Scientist: The target is small ribosomal subunit protein eS6 from Euryarchaeota.

Target sequence: MTKIKLVISDKNTGRAYQIDTENVFLGLEIGKEFDGSKIGLKGYKLRVTGGSNKDGTPMRADLPGGDKKKVLFRKNGVGYKQKRKGERKRKMVCGRRVTGDTVQLNTVISQYGNIDIEEAVGKLKTE

Starting binder sequence: DPRARRMVRSNLRLADQLGPAHALYALLSRLRDGGPPSPALRRAARAVVRAFRARGYDVEDEDAGDYIEEIEEVLRQ

The two are predicted to dock like this:
């Protein structure tokens, strides 16, 4: 069973939480919601905003699939900083789909449940 | 600003758990979610960047420095 580091960002308080959970998110893509019941957050819905694989390679929303690719960058983007005007370089990114190689998944709360998120996350850490 | 203080504390804790680069990437991904960040989120994110820079994370960790620049670019939009 592969664990994944799930980062949960709460837009209302500005706080972020991290839990270790089983990777029950295979096939989800950036921009998609999932029901928090998958990870014990009853009543919550979370939206995938990004993630990274074992190599630290970031996911990119505009690339299909889950495989790593080298992408030519002409402007700043996820995983690339343009240091000079007009500079281009190929960088490793991975596609928008969660795979077994994904080790960090970044999410935001899109729907709140009845239990405060800090309390709900605290309960998960004891399981 | 209470929100900025909470966000700084939370993101510094996340940096302790994941490392500063991964914490900043999570913040960047949040800022890019949906439409433009609210003024309150922008202020709080700037406070996080200042706190990370004050700790030297941008110098110690090249990836953290890169993510800070990407965050600042988003905040300028």
């Amino acid at each position: 069973m592969t664990k994944i580091k799930l980062v949960i960002s709460d837009k209302n308080t500005g706080r972020a939480y991290q839990i270790d959970t089983e990777n029950v998110f295979l096939g989800l893509e950036i921009g998609k919601e999932f029901d928090g019941s998958k990870i014990g957050l009853k009543g919550y819905k979370l939206r995938v905003t990004g993630g990274s694989n074992k190599d630290g390679t970031p996911m990119r929303a505009d690339l299909p699939g889950g495989d790593k690719k080298k992408v030519l960058f002409r402007k700043n983007g996820v995983g690339y900083k343009q240091k000079r005007k007009g500079e281009r370089k190929r960088k490793m990114v991975c596609g928008r789909r969660v795979t077994g190689d994904t080790v960090q998944l970044n999410t935001v709360i899109s729907q709140y449940g009845n239990i405060d998120i800090e309390e709900a996350v605290g309960k998960l850490k004891t399981e | 600003d209470p929100r900025a203080r909470r966000m700084v504390r939370s993101n510094l804790r996340l940096a302790d758990q994941l490392g500063p680069a991964h914490a900043l990437y999570a913040l960047l991904s949040r800022l890019r979610d949906g439409g433009p960040p609210s003024p309150a989120l922008r202020r709080a994110a700037r406070a996080v960047v200042r706190a990370f820079r004050a700790r030297g994370y941008d110098v110690e960790d090249e990836d953290a420095g890169d993510y800070i620049e990407e965050i600042e670019e988003v905040l300028r939009q």

Colleague: Every structure and binding effect here is computed, not measured.

Scientist: The first step is H22Q, in binder helix 2. His22 rests against target Gln104 and hydrogen-bonds to it through its own backbone. Is predicted binding better afterward, or not?

Colleague: Better, yes, so this becomes the working design. Gln22 hydrogen-bonds to target Ser52, which its flexible amide may reach more easily.

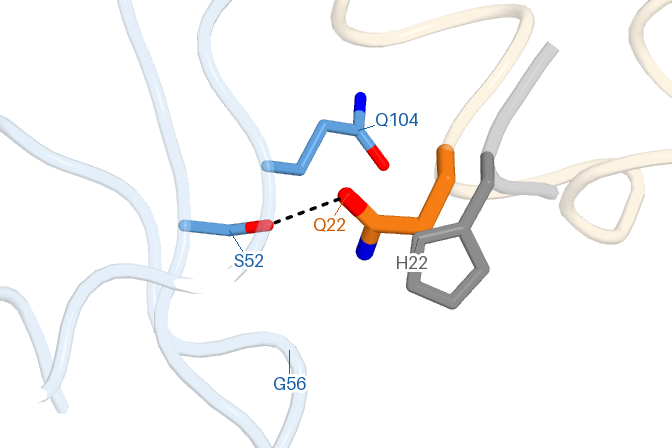
H22Q beside target Ser52 and Gln104, with the old side chain gray, the new one orange and target residues blue. The close-ups each come from a single predicted structure, whose polar contacts are dashed; a bond that most other predictions lack is treated as absent in the text.

Scientist: Binder Ser29 hydrogen-bonds to target Thr49, while Arg30 contacts target Ser9, Lys11, Gly14 and Val108. Rate S29N with R30L: helps, hurts, or neutral?

Colleague: Helps, by prediction, and both are kept. Asn29 hydrogen-bonds to target Asn106, and Leu30 retains most of the packing. Either the new bond or less positive charge near target Lys11 could be responsible.

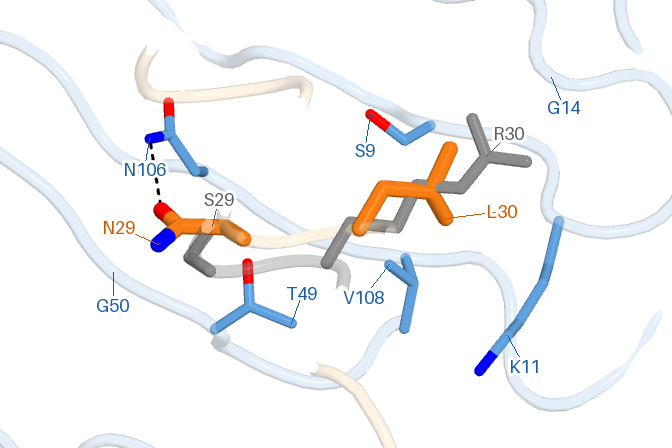
S29N and R30L near target Ser9, Lys11, Thr49 and Asn106.

Scientist: Asp66, in binder helix 4, has no stable contact. Is D66P deleterious to binding?

Colleague: No, it is predicted to be neutral, so Asp66 stays. Proline lies against target Gly79, Tyr80 and Lys81 without evident benefit.

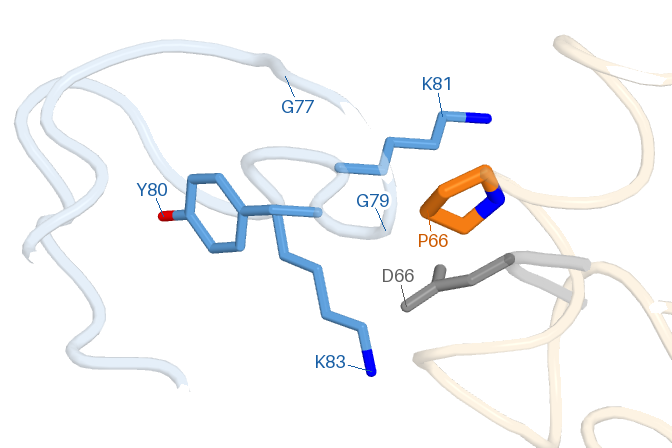
D66P near target Gly79, Tyr80 and Lys81.

Scientist: Glu62, in the same helix, also lacks a lasting partner. Is binding better after E62D?

Colleague: Not better; the prediction is unchanged, and Glu62 stays. Aspartate finds no partner either.

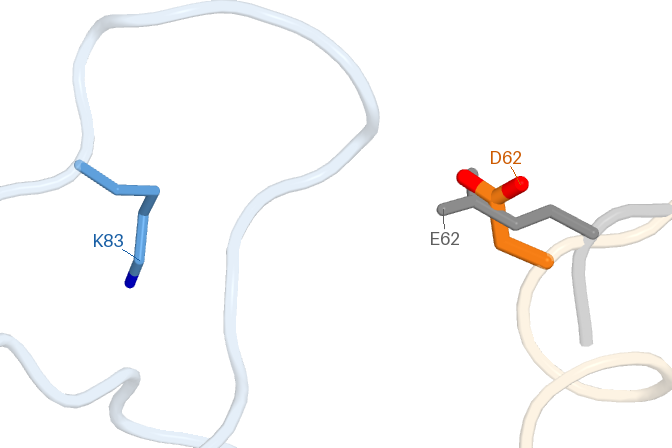
E62D with target Lys83.

Scientist: In binder helix 1, Arg6 leans on target Arg15, and Gln17 grazes target Gln18 and Lys125. How do R6Q and Q17H rate together?

Colleague: Neutral in the model, so neither is kept. Gln6 hydrogen-bonds to target Arg15, while His17 remains peripheral. Binder Asn11 loses its bond to target Gly14, perhaps offsetting the relief of charge repulsion.

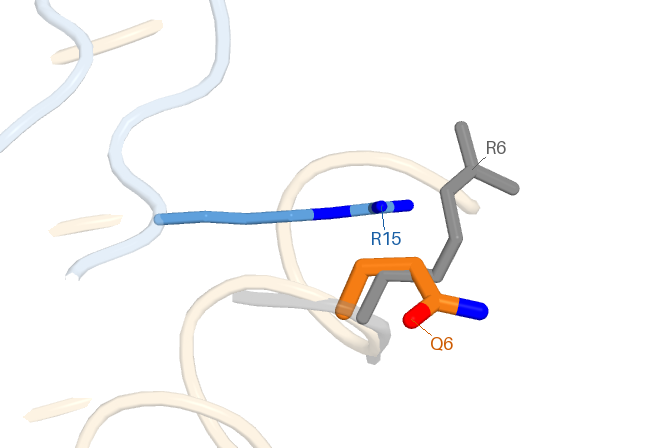
R6Q beside target Arg15.

Scientist: Binder Tyr25 covers target Gly51 and Pro58 and bonds to the Gly51 and Met59 backbones. Leu30 touches target Ser9, Lys11 and Gly14. Is Y25F with L30A deleterious?

Colleague: No, it is computed as neutral, and neither carries forward. Phe25 keeps the packing without the bonds, and Ala30 hardly reaches the target. New contacts from binder Ala26 to target Val7 and Asn106 may compensate.

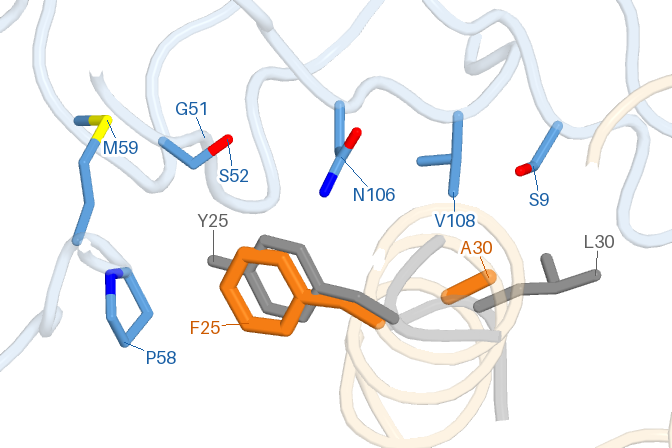
Y25F and L30A near target Ser9, Gly51, Pro58 and Met59.

Scientist: Binder Leu18 sits against target Lys5 and Gln18. Asp33, in a binder loop, forms salt bridges with target Lys11 and Arg47. Is binding better after L18F with D33L?

Colleague: No, it's predicted to be far worse, and both are dropped. The binder cannot be placed reliably, so its contacts are unknown. Losing the salt bridges is a plausible cause, though the bulkier Phe18 may contribute.

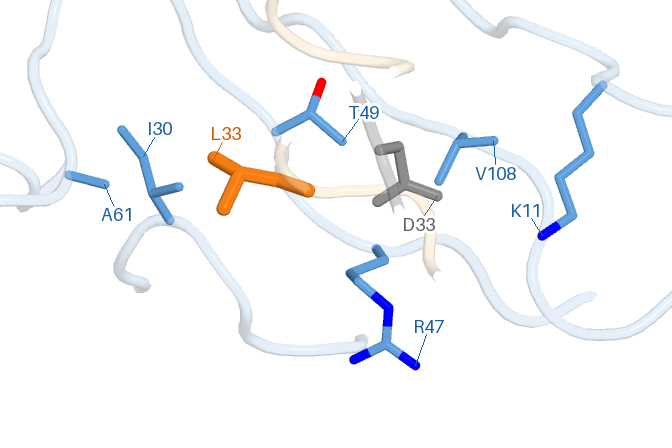
D33L near target Lys11, Arg47 and Thr49.

Scientist: Binder Tyr25 thus still contacts target Gly51, Pro58 and Met59. Rate Y25L: helps, hurts, or neutral?

Colleague: Helps, in the prediction, and it joins the working design. Leu25 rests on target Pro58 alone, and the binder shifts, bringing its Leu14 against target Ala16. A smaller nonpolar side chain may let the helices settle better.

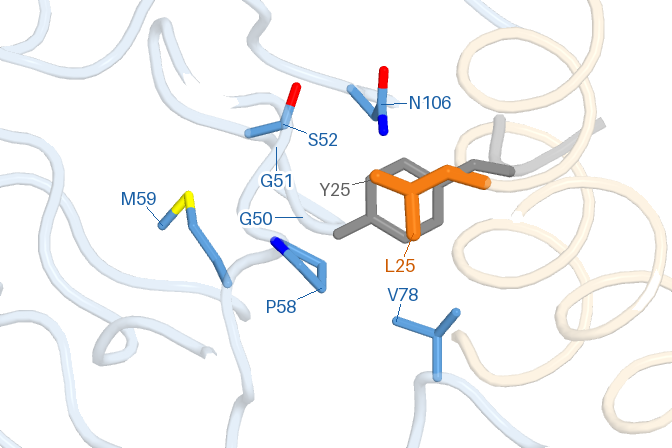
Y25L near target Gly51, Pro58 and Met59.

Scientist: Binder Gln17 skims target Gln18 and Lys125, and Asp66 now has a salt bridge to target Lys91. Is Q17L with D66H deleterious?

Colleague: No, it is modelled as neutral, and neither is adopted. Leu17 makes little contact, while His66 hydrogen-bonds to target Lys91, possibly standing in for the bridge.

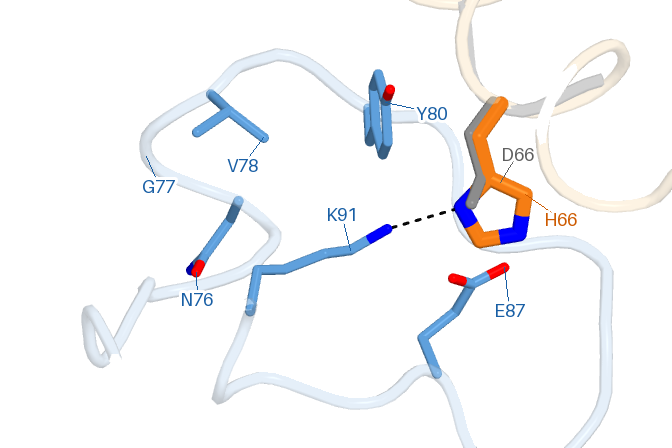
D66H near target Tyr80 and Lys91.

Scientist: In binder helix 1, Arg3 bonds to the backbone of target Lys11 and Asn12. Arg6 bonds to that of target Thr13, close to Arg15. Is predicted binding better after R3Y with R6H?

Colleague: Better, yes, and both are kept. Tyr3 lies along target Lys11 through Gly14, still bonding to Lys11, and His6 hydrogen-bonds to target Thr13 and Arg15. Broader packing and reduced repulsion could each contribute.

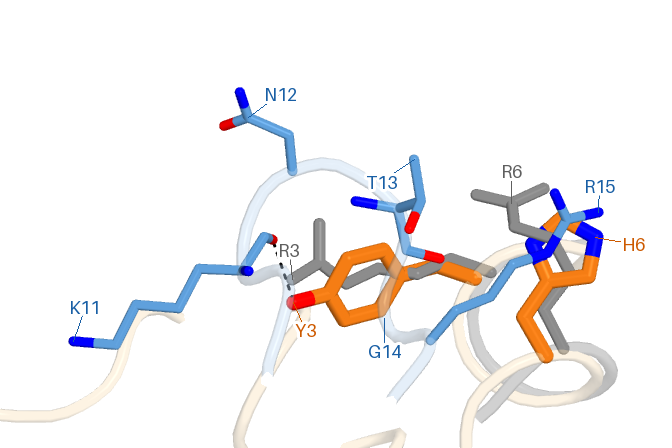
R3Y and R6H along target Lys11 through Arg15.

Scientist: Glu69, in binder helix 4, only brushes target Tyr80. How does E69S rate?

Colleague: Neutral, as computed, so Glu69 stays. Serine makes no lasting contact, and there seems little to lose.

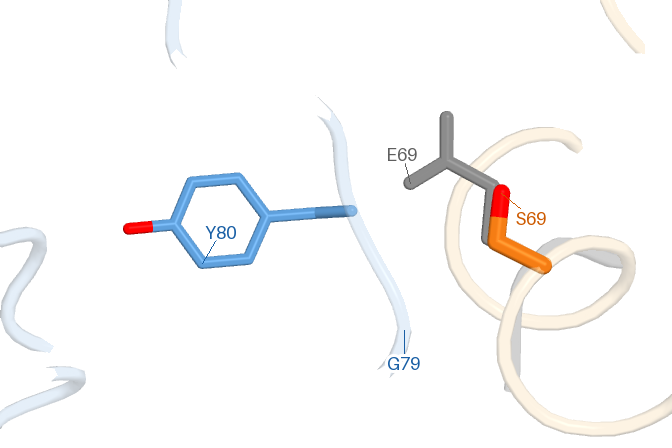
E69S near target Gly79 and Tyr80.

Scientist: Are Q17K and E69Q together deleterious, given the old residues' faint contacts with target Gln18, Lys125 and Tyr80?

Colleague: No, the predicted effect is neutral, and neither is retained. Lys17 brings a like charge near target Lys125, while Gln69 meets target Tyr80. Both effects may be small, or may cancel.

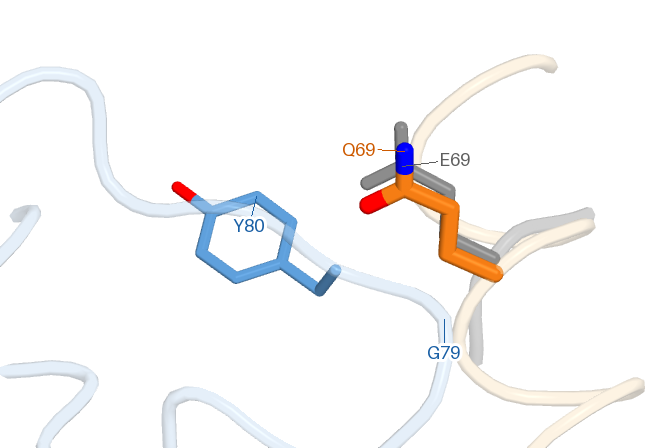
E69Q near target Gly79 and Tyr80.

Scientist: Is binding better after E69N, at that same spot beside target Tyr80?

Colleague: Not better; it's unchanged in the model, so Glu69 remains. Asn69 touches target Gly79, but this position appears to matter little.

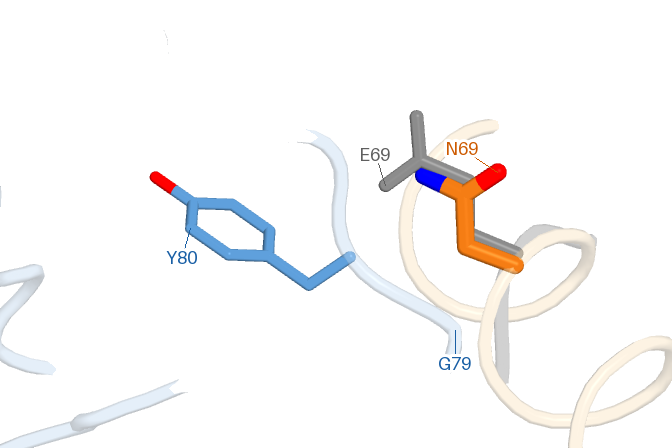
E69N near target Gly79 and Tyr80.

Scientist: Binder Ser10 fits against target Arg15 and Ala16, bonding to the latter's backbone, and Ala26 touches target Asn106. Rate S10E with A26H.

Colleague: Hurts, by prediction, so both are discarded. His26 reaches target Val7 and Ser9, but Glu10 lacks serine's bond. Binder His6 and Met7 also lose bonds to target Arg15 and Gly14, respectively. Either larger side chain might crowd this close fit.

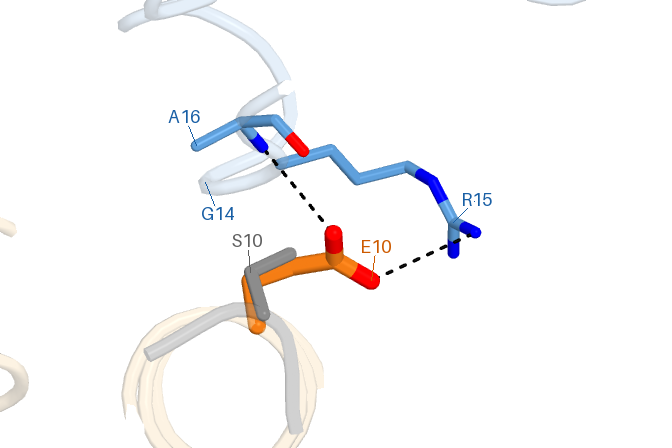
S10E beside target Gly14, Arg15 and Ala16.

Scientist: Binder Tyr3 lines target Lys11 through Gly14, and Glu62 now pairs with target Lys89. Is Y3F with E62R deleterious?

Colleague: No, it is predicted to be neutral, and the working design stands. Phe3 keeps the packing without the hydrogen bond, and Arg62 loses the salt bridge. This suggests the ring matters more than its hydroxyl.

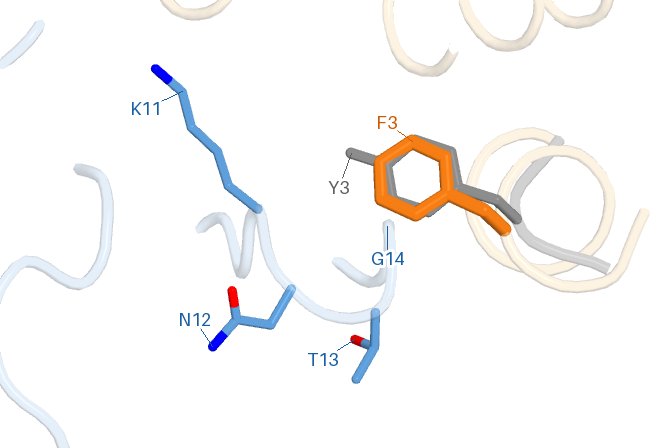
Y3F along target Lys11 through Gly14.

Scientist: Binder Asn29 hydrogen-bonds to target Asn106, and Asp33 bridges target Lys11 and Arg47. Is binding better after N29L with D33F?

Colleague: No, predicted binding is far worse, and neither is kept. Both new residues touch target Thr49, and the Phe33 backbone bonds to target Arg47, but the salt bridges and the Asn106 bond vanish. Both steps replacing Asp33 fare badly, which points to its charge, although neither isolates it.

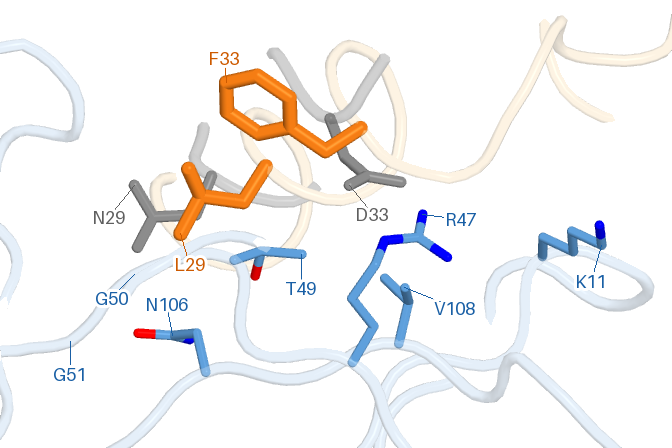
N29L and D33F near target Lys11, Arg47, Thr49 and Asn106.

Scientist: Binder His6 bonds to target Thr13 and Arg15, while Gln17 just reaches target Gln18 and Lys125. Rate H6R with Q17E.

Colleague: Neutral in the prediction, so neither carries forward. Arg6 keeps the Thr13 bond but puts positive charge beside target Arg15, and Glu17 stays marginal. The contacts don't explain why that repulsion is tolerated.

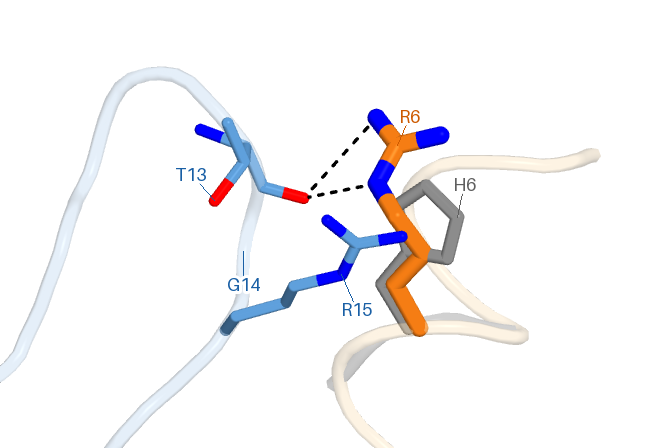
H6R beside target Thr13, Gly14 and Arg15.

Scientist: Binder His6 has those same partners, and Leu30 nestles against target Ser9, Lys11 and Val108. Is H6R with L30A deleterious?

Colleague: No, it is computed as neutral, and neither is adopted. Arg6 again contacts target Thr13 and Arg15, and the Ala30 backbone bonds to target Lys11. Binder Ala26 gains contact with target Val7, perhaps making up for the leucine.

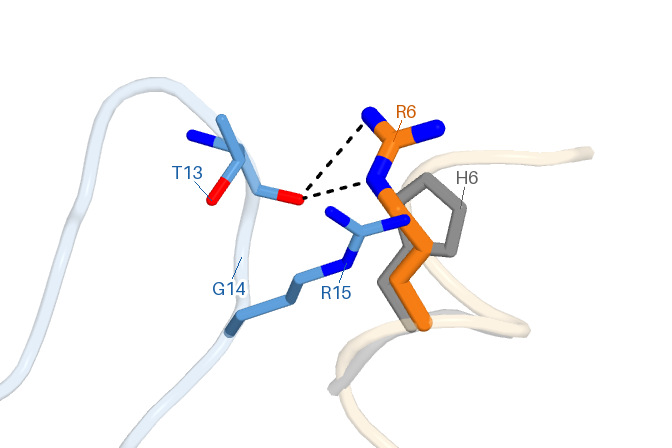
H6R with target Thr13, Gly14 and Arg15.

Scientist: Which design is best overall?

Colleague: The one with the substitutions R3Y, R6H, H22Q, Y25L, S29N and R30L. It is predicted to bind far better than the start, with a confidently modelled interface.

Its sequence: DPYARHMVRSNLRLADQLGPAQALLALLNLLRDGGPPSPALRRAARAVVRAFRARGYDVEDEDAGDYIEEIEEVLRQ

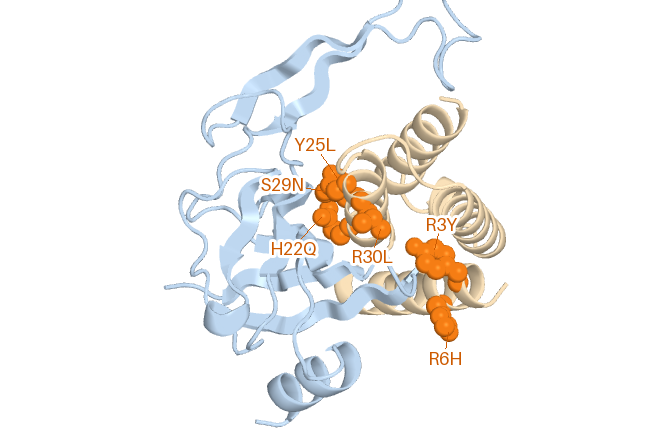
The final complex, with the target pale blue, the binder pale orange and side chains that differ from the start as orange spheres.

Scientist: What does this target want from a binder?

Colleague: On binder helix 1, the predictions favor an aromatic ring at position 3 along target Lys11 through Gly14, and a small hydrogen-bonding residue at 10 against target Ala16. Binder Met7 and Leu18 add packing, while position 6 accepts several polar side chains.

On helix 2, they favor glutamine at 22 and asparagine at 29, bonding to target Ser52 and Asn106, with leucine at 25 against target Pro58. Alanine suits position 26, and leucine or alanine suits 30. In the following loop, Asp33 supplies negative charge for target Lys11 and Arg47.

Binder positions 17, 62, 66 and 69 tolerate the substitutions tried. The predictions argue against hydrophobic residues at 33 and against enlarging 10 and 26 together, though both warnings rest on paired substitutions.